# Side-chain replacements in a minibinder against a TrbG/VirB9 family protein

A tyrosine, set on a strand between an asparagine and an arginine, marks the binding site on the target, a TrbG/VirB9 family P-type conjugative transfer protein from Pseudomonadota. The binder has 88 residues and meets this site with four strands and a loop. Nothing here is measured; every structure and outcome is computed.

Target sequence: LIIGYRIGARGRHAPAWTPERVFDDGSKTYIQFAPDLGTTEAPPLFVIGENKQAELVNYRVQGRYYVIDRLISVAELRLGSKKQEVVRIERQRDGRS

Starting binder: SLLEKLKKLVKEFWKNNFKSEKDTIEGLKYPSDDKVTFLVRHKGEKHHLSVMWSKKGDKVTVKMAADFLPPSLKKELKEKVKEIVKNN

Backbone model:
């Protein structure tokens, strides 16, 4: 049973580009953004490894979606460098979301 | 700066390898000390071209998320990025 994803903004306010939802079909992961913002303002996606390092991941930009051809456990969308906005995405594995 | 050199490289790479209005560099997104993402169009489709590098002494490592490119072009761009990072 795949139960969903936790989406959490770092900081006081969720950025305007925060995904509406994240889901998978067992093979691919889909990050869905608001239709009026699309992916034009969405920042790049990174996968976070066990050492907490950001790693590159390949994804396609399709309409209001980022589409990844694998499952991901922990990922982050990161905008900026000095006042970095981060949205963390965590896959919830055991049906308890 | 390193970011300006990388931007120039990617723009010239697109110009030299793609002869179409459907192939453009749309912007530079989210620079940091060791990574940057470009928003690009290739064959009319939007993609993120993500680059991450590490420099330890004379050793330079580059990782690139660009599977939308033919492998030979991805390899060529990666080597050009490595050279710029090495010299800066």
């Amino acid at each position: 049973l795949i139960i969903g994803y936790r989406i959490g903004a770092r900081g006081r306010h969720a950025p305007a580009w925060t995904p509406e939802r994240v889901f998978d079909d067992g093979s691919k992961t889909y990050i869905q953004f608001a239709p009026d913002l699309g992916t034009t303002e969405a920042p790049p996606l990174f996968v976070i490894g066990e050492n907490k390092q950001a790693e590159l991941v390949n994804y396609r930009v399709q309409g209001r979606y980022y589409v990844i051809d694998r499952l991901i456990s922990v990922a982050e969308l990161r905008l900026g460098s000095k006042k970095q906005e981060v949205v963390r995405i965590e896959r919830q594995r055991d049906g308890r979301s | 700066s390193l970011l300006e050199k990388l931007k120039k490289l990617v723009k010239e790479f697109w110009k030299n390898n793609f002869k179409s209005e459907k192939d453009t560099i749309e912007g530079l997104k989210y620079p940091s000390d060791d990574k940057v993402t470009f928003l690009v169009r290739h064959k009319g489709e939007k993609h993120h071209l993500s680059v991450m590098w590490s420099k330890k002494g004379d050793k330079v490592t580059v990782k690139m998320a660009a599977d939308f490119l033919p492998p030979s072009l991805k390899k060529e761009l990666k080597e050009k990025v490595k050279e710029i990072v090495k010299n800066n």

Each trial makes one or more replacements in the running best, initially the starting binder, and is compared with it.

Trial 1. Our model estimates that replacing binder methionine 64 with glutamine diminishes binding. Both side chains, on strand 4, only graze target Leu56, so the contacts do not explain the loss.

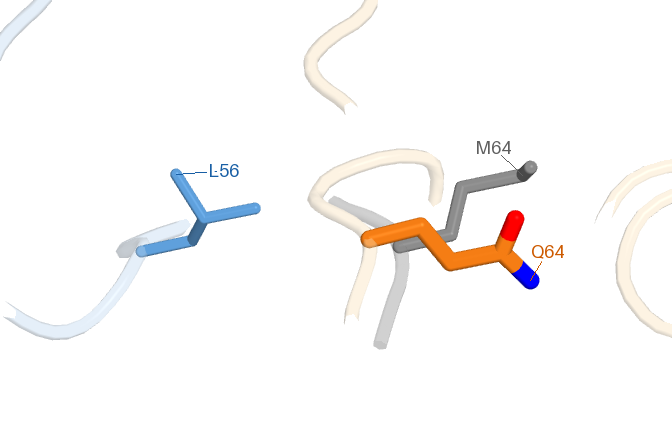
Methionine 64 to glutamine near target Leu56, with the old side chain gray, the new one orange and target residues blue. Only one of the repeated predictions is pictured each time, with dashes for its possible hydrogen bonds; only those that persist from model to model count as bonds in the text.

Trial 2. With leucine 28 to isoleucine and lysine 46 to leucine, the binder's predicted grip is tighter than before. Position 28, on strand 1, makes no lasting target contact in either form. On strand 3, Lys46 only brushes target Thr40 and Val61, whereas Leu46 rests against Val61 and shares a backbone hydrogen bond with it. This trial cannot apportion the credit, and both replacements are carried forward.

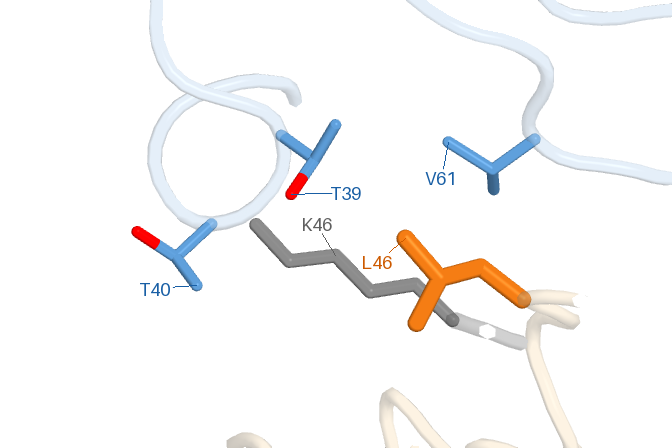
Lysine 46 to leucine, with target Thr39, Thr40 and Val61.

Trial 3. Should histidine 48 become isoleucine, predicted recognition of the target deteriorates sharply. His48, on strand 3, hydrogen-bonds to target Tyr59 and lies against Tyr59, Val61 and Tyr66. Isoleucine has neither a flat ring nor polar side-chain atoms, which may be why the variant finds no reliable placement.

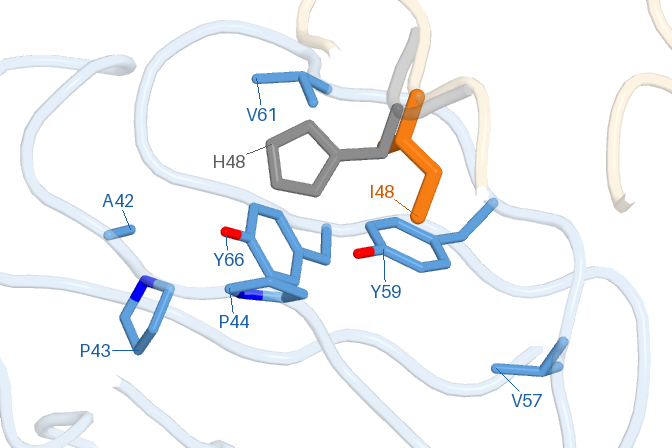
Histidine 48 to isoleucine, overlaid on the earlier pose, with target Tyr59, Val61 and Tyr66.

Trial 4. The lysine 29 to glutamate form is predicted to grip the target far less tightly. Lys29, on strand 1, hydrogen-bonds to the backbone of target Thr40 and leans on Pro44. Glutamate reverses the charge and cannot donate a side-chain hydrogen bond, a plausible reason that its binding mode is uncertain.

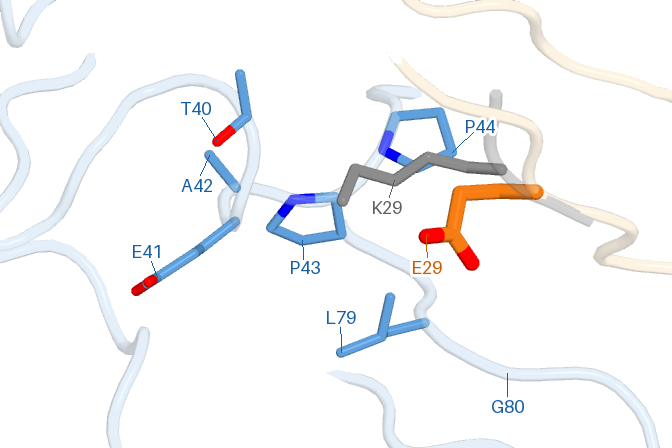
Lysine 29 to glutamate, with the target loop from Thr40 to Pro44.

Trial 5. Histidine 47 to tyrosine is likely, by prediction, to benefit binding. Both rings, on strand 3, lie against target Arg60. The larger tyrosine may offer a better face for the arginine's positively charged group, although the contact partner is unchanged. Tyr47 joins the running best.

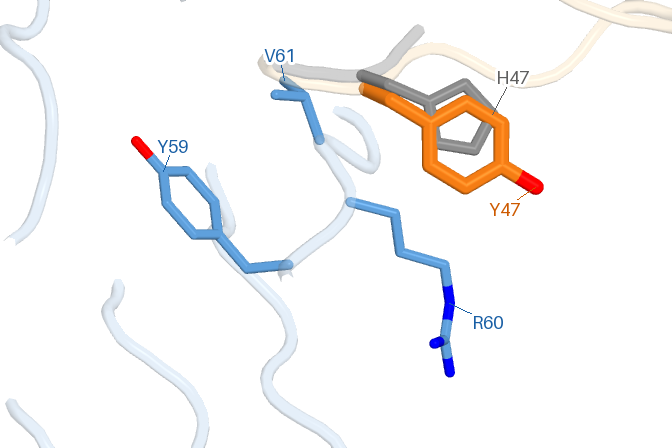
Histidine 47 to tyrosine, with target Tyr59, Arg60 and Val61.

Trial 6. Leucine 46 back to lysine: essentially no change in predicted binding. Lysine now keeps both the backbone hydrogen bond and the packing with target Val61, so neither requires leucine. The gain in trial 2 may therefore owe something to Ile28, despite its lack of contacts. The running best retains Leu46.

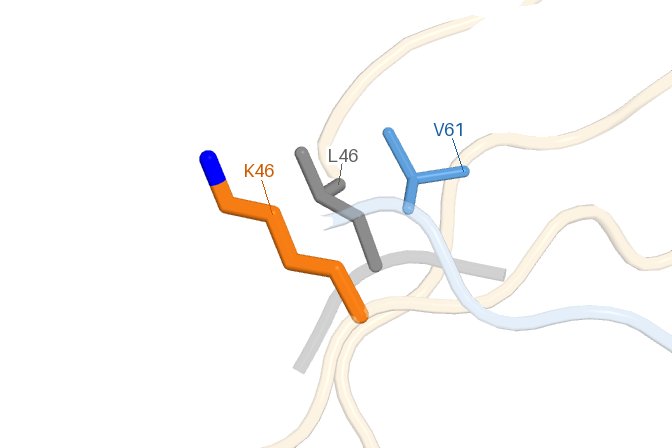
Leucine 46 to lysine, with target Val61.

Trial 7. Our model estimates that lysine 29 to alanine greatly diminishes binding. The hydrogen bond and packing with target Thr40 disappear, presumably because alanine is too short to reach the loop and has no side-chain donor. Binder Tyr30 gains a hydrogen bond to the backbone of target Ala42, which does not compensate.

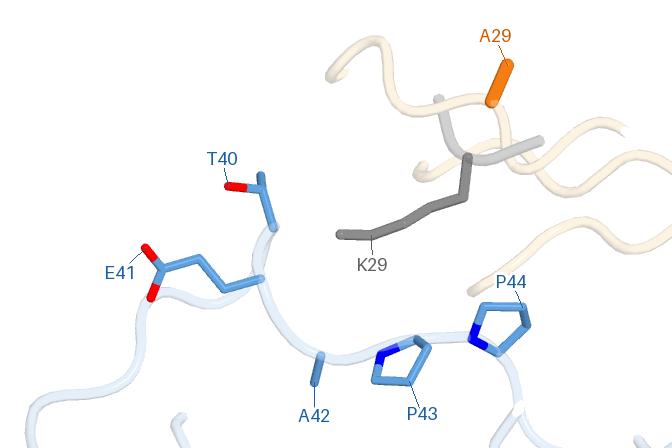
Lysine 29 to alanine, with target residues Thr40 to Pro44.

Trial 8. With leucine 39 to histidine and methionine 52 to isoleucine, the predicted grip is much looser than before. Position 39, on strand 2, trades a slight contact with target Val61 for one with Thr40. Ile52, on strand 3, keeps methionine's contact with target Leu56 and adds Phe46. However, binder Lys29 loses its bond to Thr40, and binder Lys35 leaves Phe46. These indirect losses may explain the result, but neither replacement can be singled out.

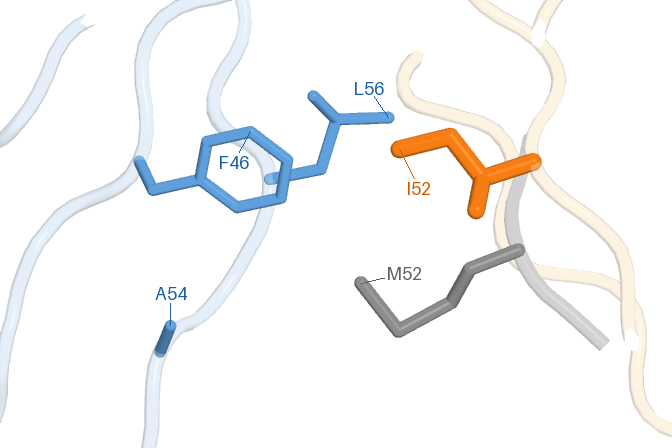
Methionine 52 to isoleucine, with target Phe46, Ala54 and Leu56.

Trial 9. Should tyrosine 30 become phenylalanine, recognition is expected to deteriorate. Tyr30, on strand 1, only skims target Gly80, and without the hydroxyl no stable contact remains. Binder Pro31 and Asp33 gain backbone hydrogen bonds with target Gly80 and Ser81, while binder Thr37 leaves Pro44. This rearrangement gives no clear cause for the loss.

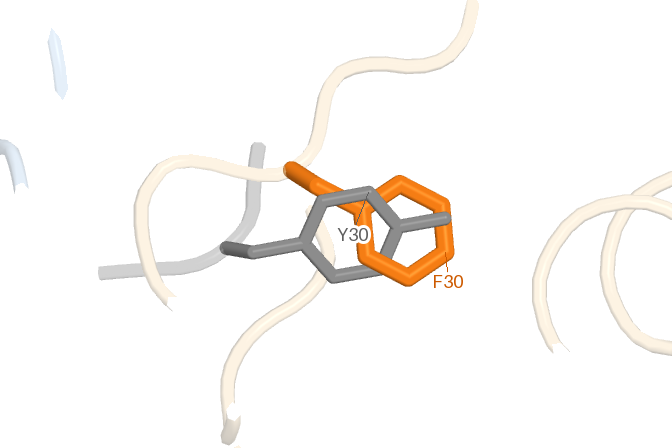
Tyrosine 30 to phenylalanine, with no target residue close enough to draw.

Trial 10. The proline 31 to serine form is predicted to grip the target more tightly. Neither residue holds a steady target contact, but the neighbours on strand 1 shift. Lys29 gains a backbone-to-backbone hydrogen bond with target Ala42, and Tyr30 bonds to target Gln84, while packing of Lys29 on Thr40 and Thr37 on Pro44 is lost. Removing proline's rigid ring may let the strand settle against the target loop. Ser31 is carried forward.

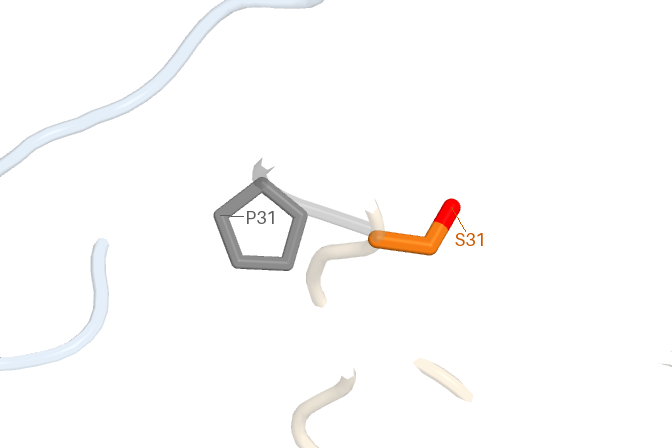
Proline 31 to serine, with the old binder overlaid on the new pose and no target residue close enough to draw.

Trial 11. Histidine 48 to glutamine with lysine 63 to aspartate is likely to be highly detrimental to modelled binding. No dependable pose emerges. Glutamine can form hydrogen bonds but lacks the ring that sits among target Tyr59, Val61 and Tyr66. Lys63, on strand 4, has only a marginal contact with Leu56, so position 48 is the likelier cause, though it is not isolated.

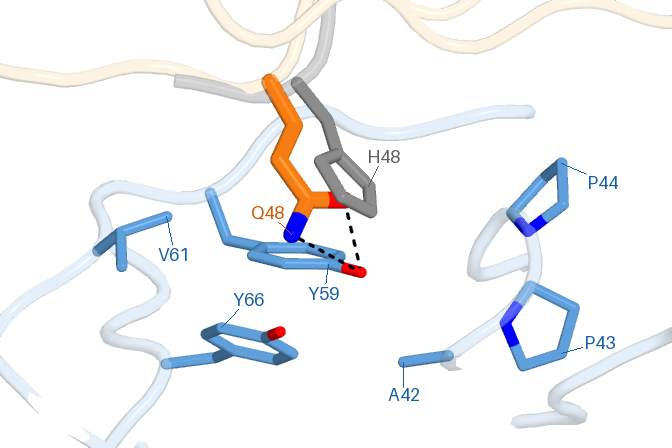
Histidine 48 to glutamine, with target Tyr59, Val61 and Tyr66.

Trial 12. Alanine 65 to valine: a much worse binder, as computed. Ala65, on strand 4, fits against target Leu56 and Asn58, just before the binder loop that hydrogen-bonds to Asn58. The variant has no convincing pose, suggesting too little room for a branched side chain.

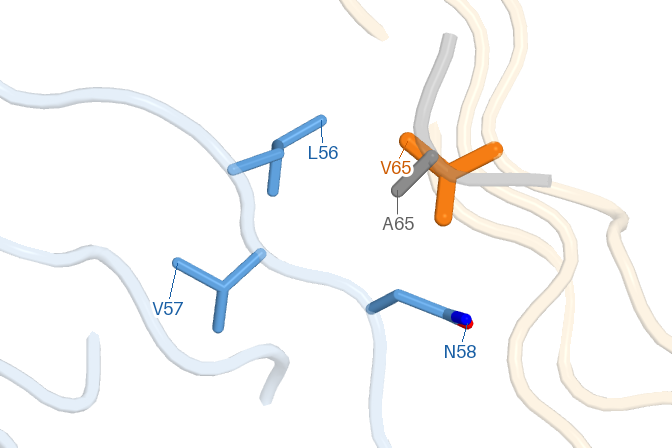
Alanine 65 to valine, with target Leu56, Val57 and Asn58.

Trial 13. Our model estimates that tyrosine 47 to isoleucine strongly diminishes binding. Packing on target Arg60 dwindles to a light touch on Arg60 and Tyr59. Binder Glu45 gains a salt bridge with Arg60, His48 gains a backbone bond with Tyr59, and Ala65 shifts from Asn58 to Val57, all without rescuing the design. Together with trial 5, this suggests that Arg60 prefers an aromatic partner.

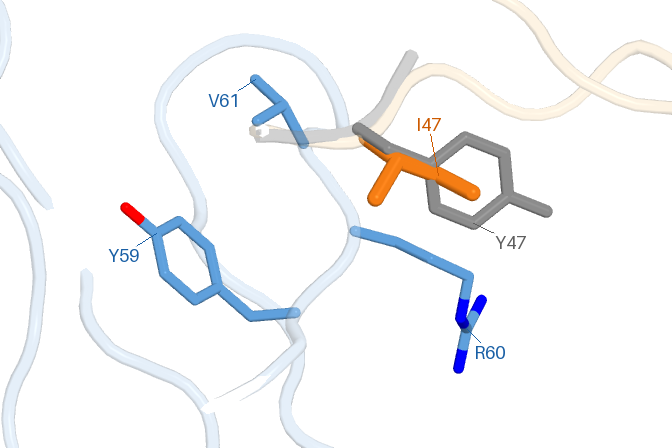
Tyrosine 47 to isoleucine, with target Tyr59, Arg60 and Val61.

Trial 14. With histidine 48 to methionine and serine 50 to phenylalanine, the expected grip is far looser than before. The variant cannot be placed with confidence. Methionine cannot reproduce the ring's hydrogen bond to target Tyr59, and phenylalanine may crowd target Leu56, where the small Ser50 sits. Either could be responsible.

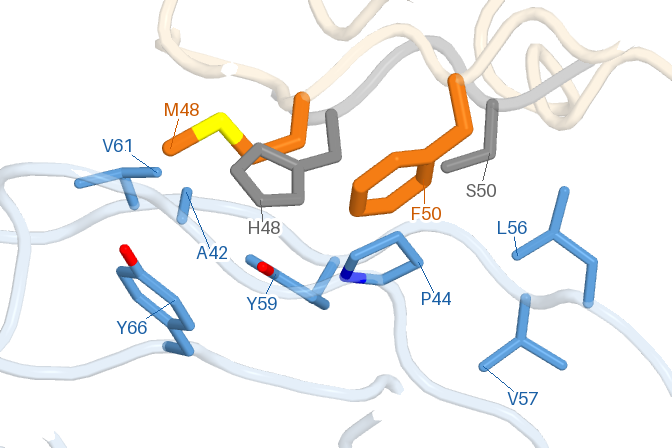
Histidine 48 to methionine and serine 50 to phenylalanine, with target Leu56, Tyr59, Val61 and Tyr66.

Trial 15. Should lysine 29 become arginine and tyrosine 30 become valine, predicted recognition deteriorates severely. Arg29 keeps the bond to target Thr40 but loses Ala42, packing instead on Thr40, Pro44 and Leu79. Val30 exchanges tyrosine's contacts with Pro44, Leu79 and Gln84 for a backbone bond with Gly80. Binder Leu39 also leaves Val61, and binder Lys35 approaches the like-charged target Arg78. Keeping a positive donor at 29 is thus insufficient in this pair.

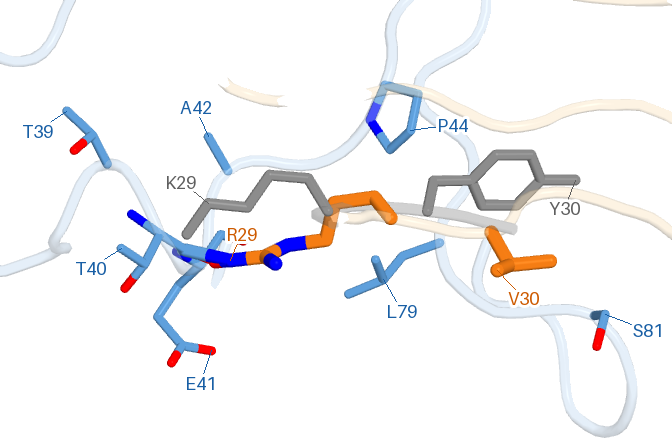
Lysine 29 to arginine and tyrosine 30 to valine, with the old binder overlaid on the new pose near target Thr40, Ala42, Pro44 and Leu79.

Trial 16. The form with lysine 29 to tyrosine and leucine 46 to aspartate is predicted to grip much less tightly. Tyr29 still touches target Ala42 but loses the hydrogen bonds to it and Thr40, and binder Lys35 again nears target Arg78. Asp46 preserves both Val61 contacts, which points toward position 29 without excluding an effect of the new negative charge.

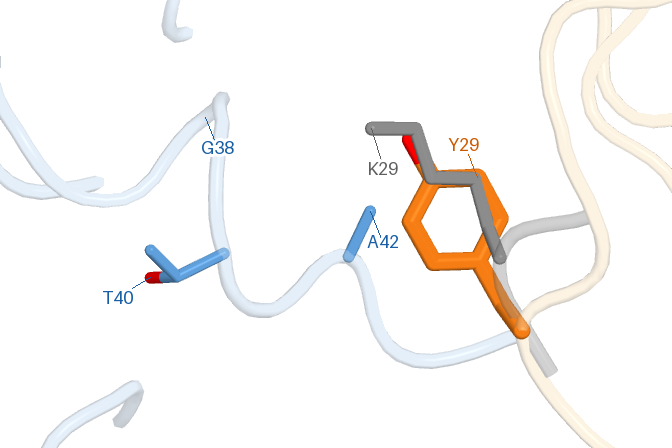
Lysine 29 to tyrosine, with target Gly38, Thr40 and Ala42.

Trial 17. Histidine 48 to tryptophan is likely, by prediction, to be very detrimental to binding. Tryptophan offers both a ring and a hydrogen-bond donor, yet yields no reliable pose. It is probably too large for the space that histidine fills among target Tyr59, Val61 and Tyr66.

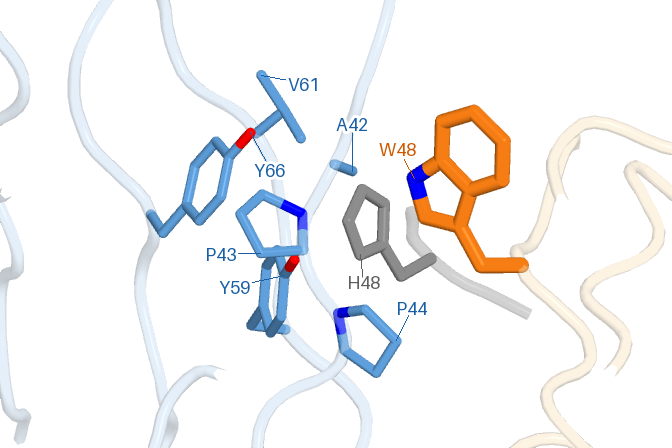
Histidine 48 to tryptophan, with target Tyr59, Val61 and Tyr66.

Trial 18. Lysine 29 to leucine with leucine 46 to glutamate: a far worse predicted binder. Its position on the target is unresolved. Leucine cannot supply lysine's side-chain bond to target Thr40, while glutamate puts a charge beside Val61. The result fits the earlier losses at position 29, although the two effects are not separated.

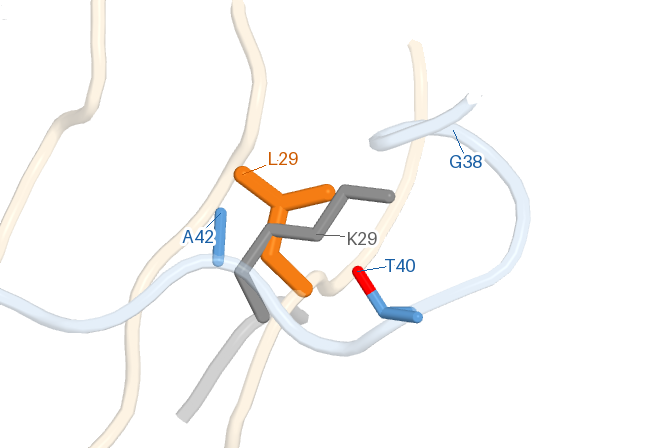
Lysine 29 to leucine, with target Gly38, Thr40 and Ala42.

The best design overall is that of trial 10, which carries Ile28, Ser31, Leu46 and Tyr47. It is predicted to bind far better than the starting binder, with a confidently modelled interface.

Final binder: SLLEKLKKLVKEFWKNNFKSEKDTIEGIKYSSDDKVTFLVRHKGELYHLSVMWSKKGDKVTVKMAADFLPPSLKKELKEKVKEIVKNN

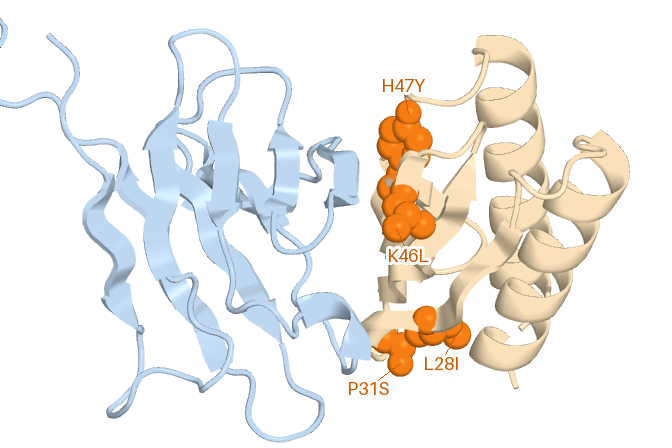
The final complex, with the target pale blue, the binder pale orange and the side chains that differ from the start as orange spheres.

The predictions favor a binder that engages both the target loop from Thr40 to Pro44 and the stretch from Leu56 to Val61. For the loop, they favor lysine at binder position 29, bonding to the Thr40 and Ala42 backbone, and tyrosine at 30, covering Pro44 and Leu79 and reaching Gln84. Serine is preferred to proline at 31.

For the second stretch, they favor histidine at binder position 48, a compact polar ring against target Tyr59, Val61 and Tyr66, and tyrosine at 47 against Arg60. Position 46 bonds to Val61 through its backbone and accepts leucine or lysine. A small alanine at 65 suits Leu56 and Asn58. Binder Ser50 and Met52 also cover Leu56, and Ala66 and Asp67 bond to Asn58, although none of these four is tested alone.

The predictions argue against replacing Lys29 or His48, removing the ring at 47 or the hydroxyl at 30, adding bulk at 65, and swapping Met64 for glutamine.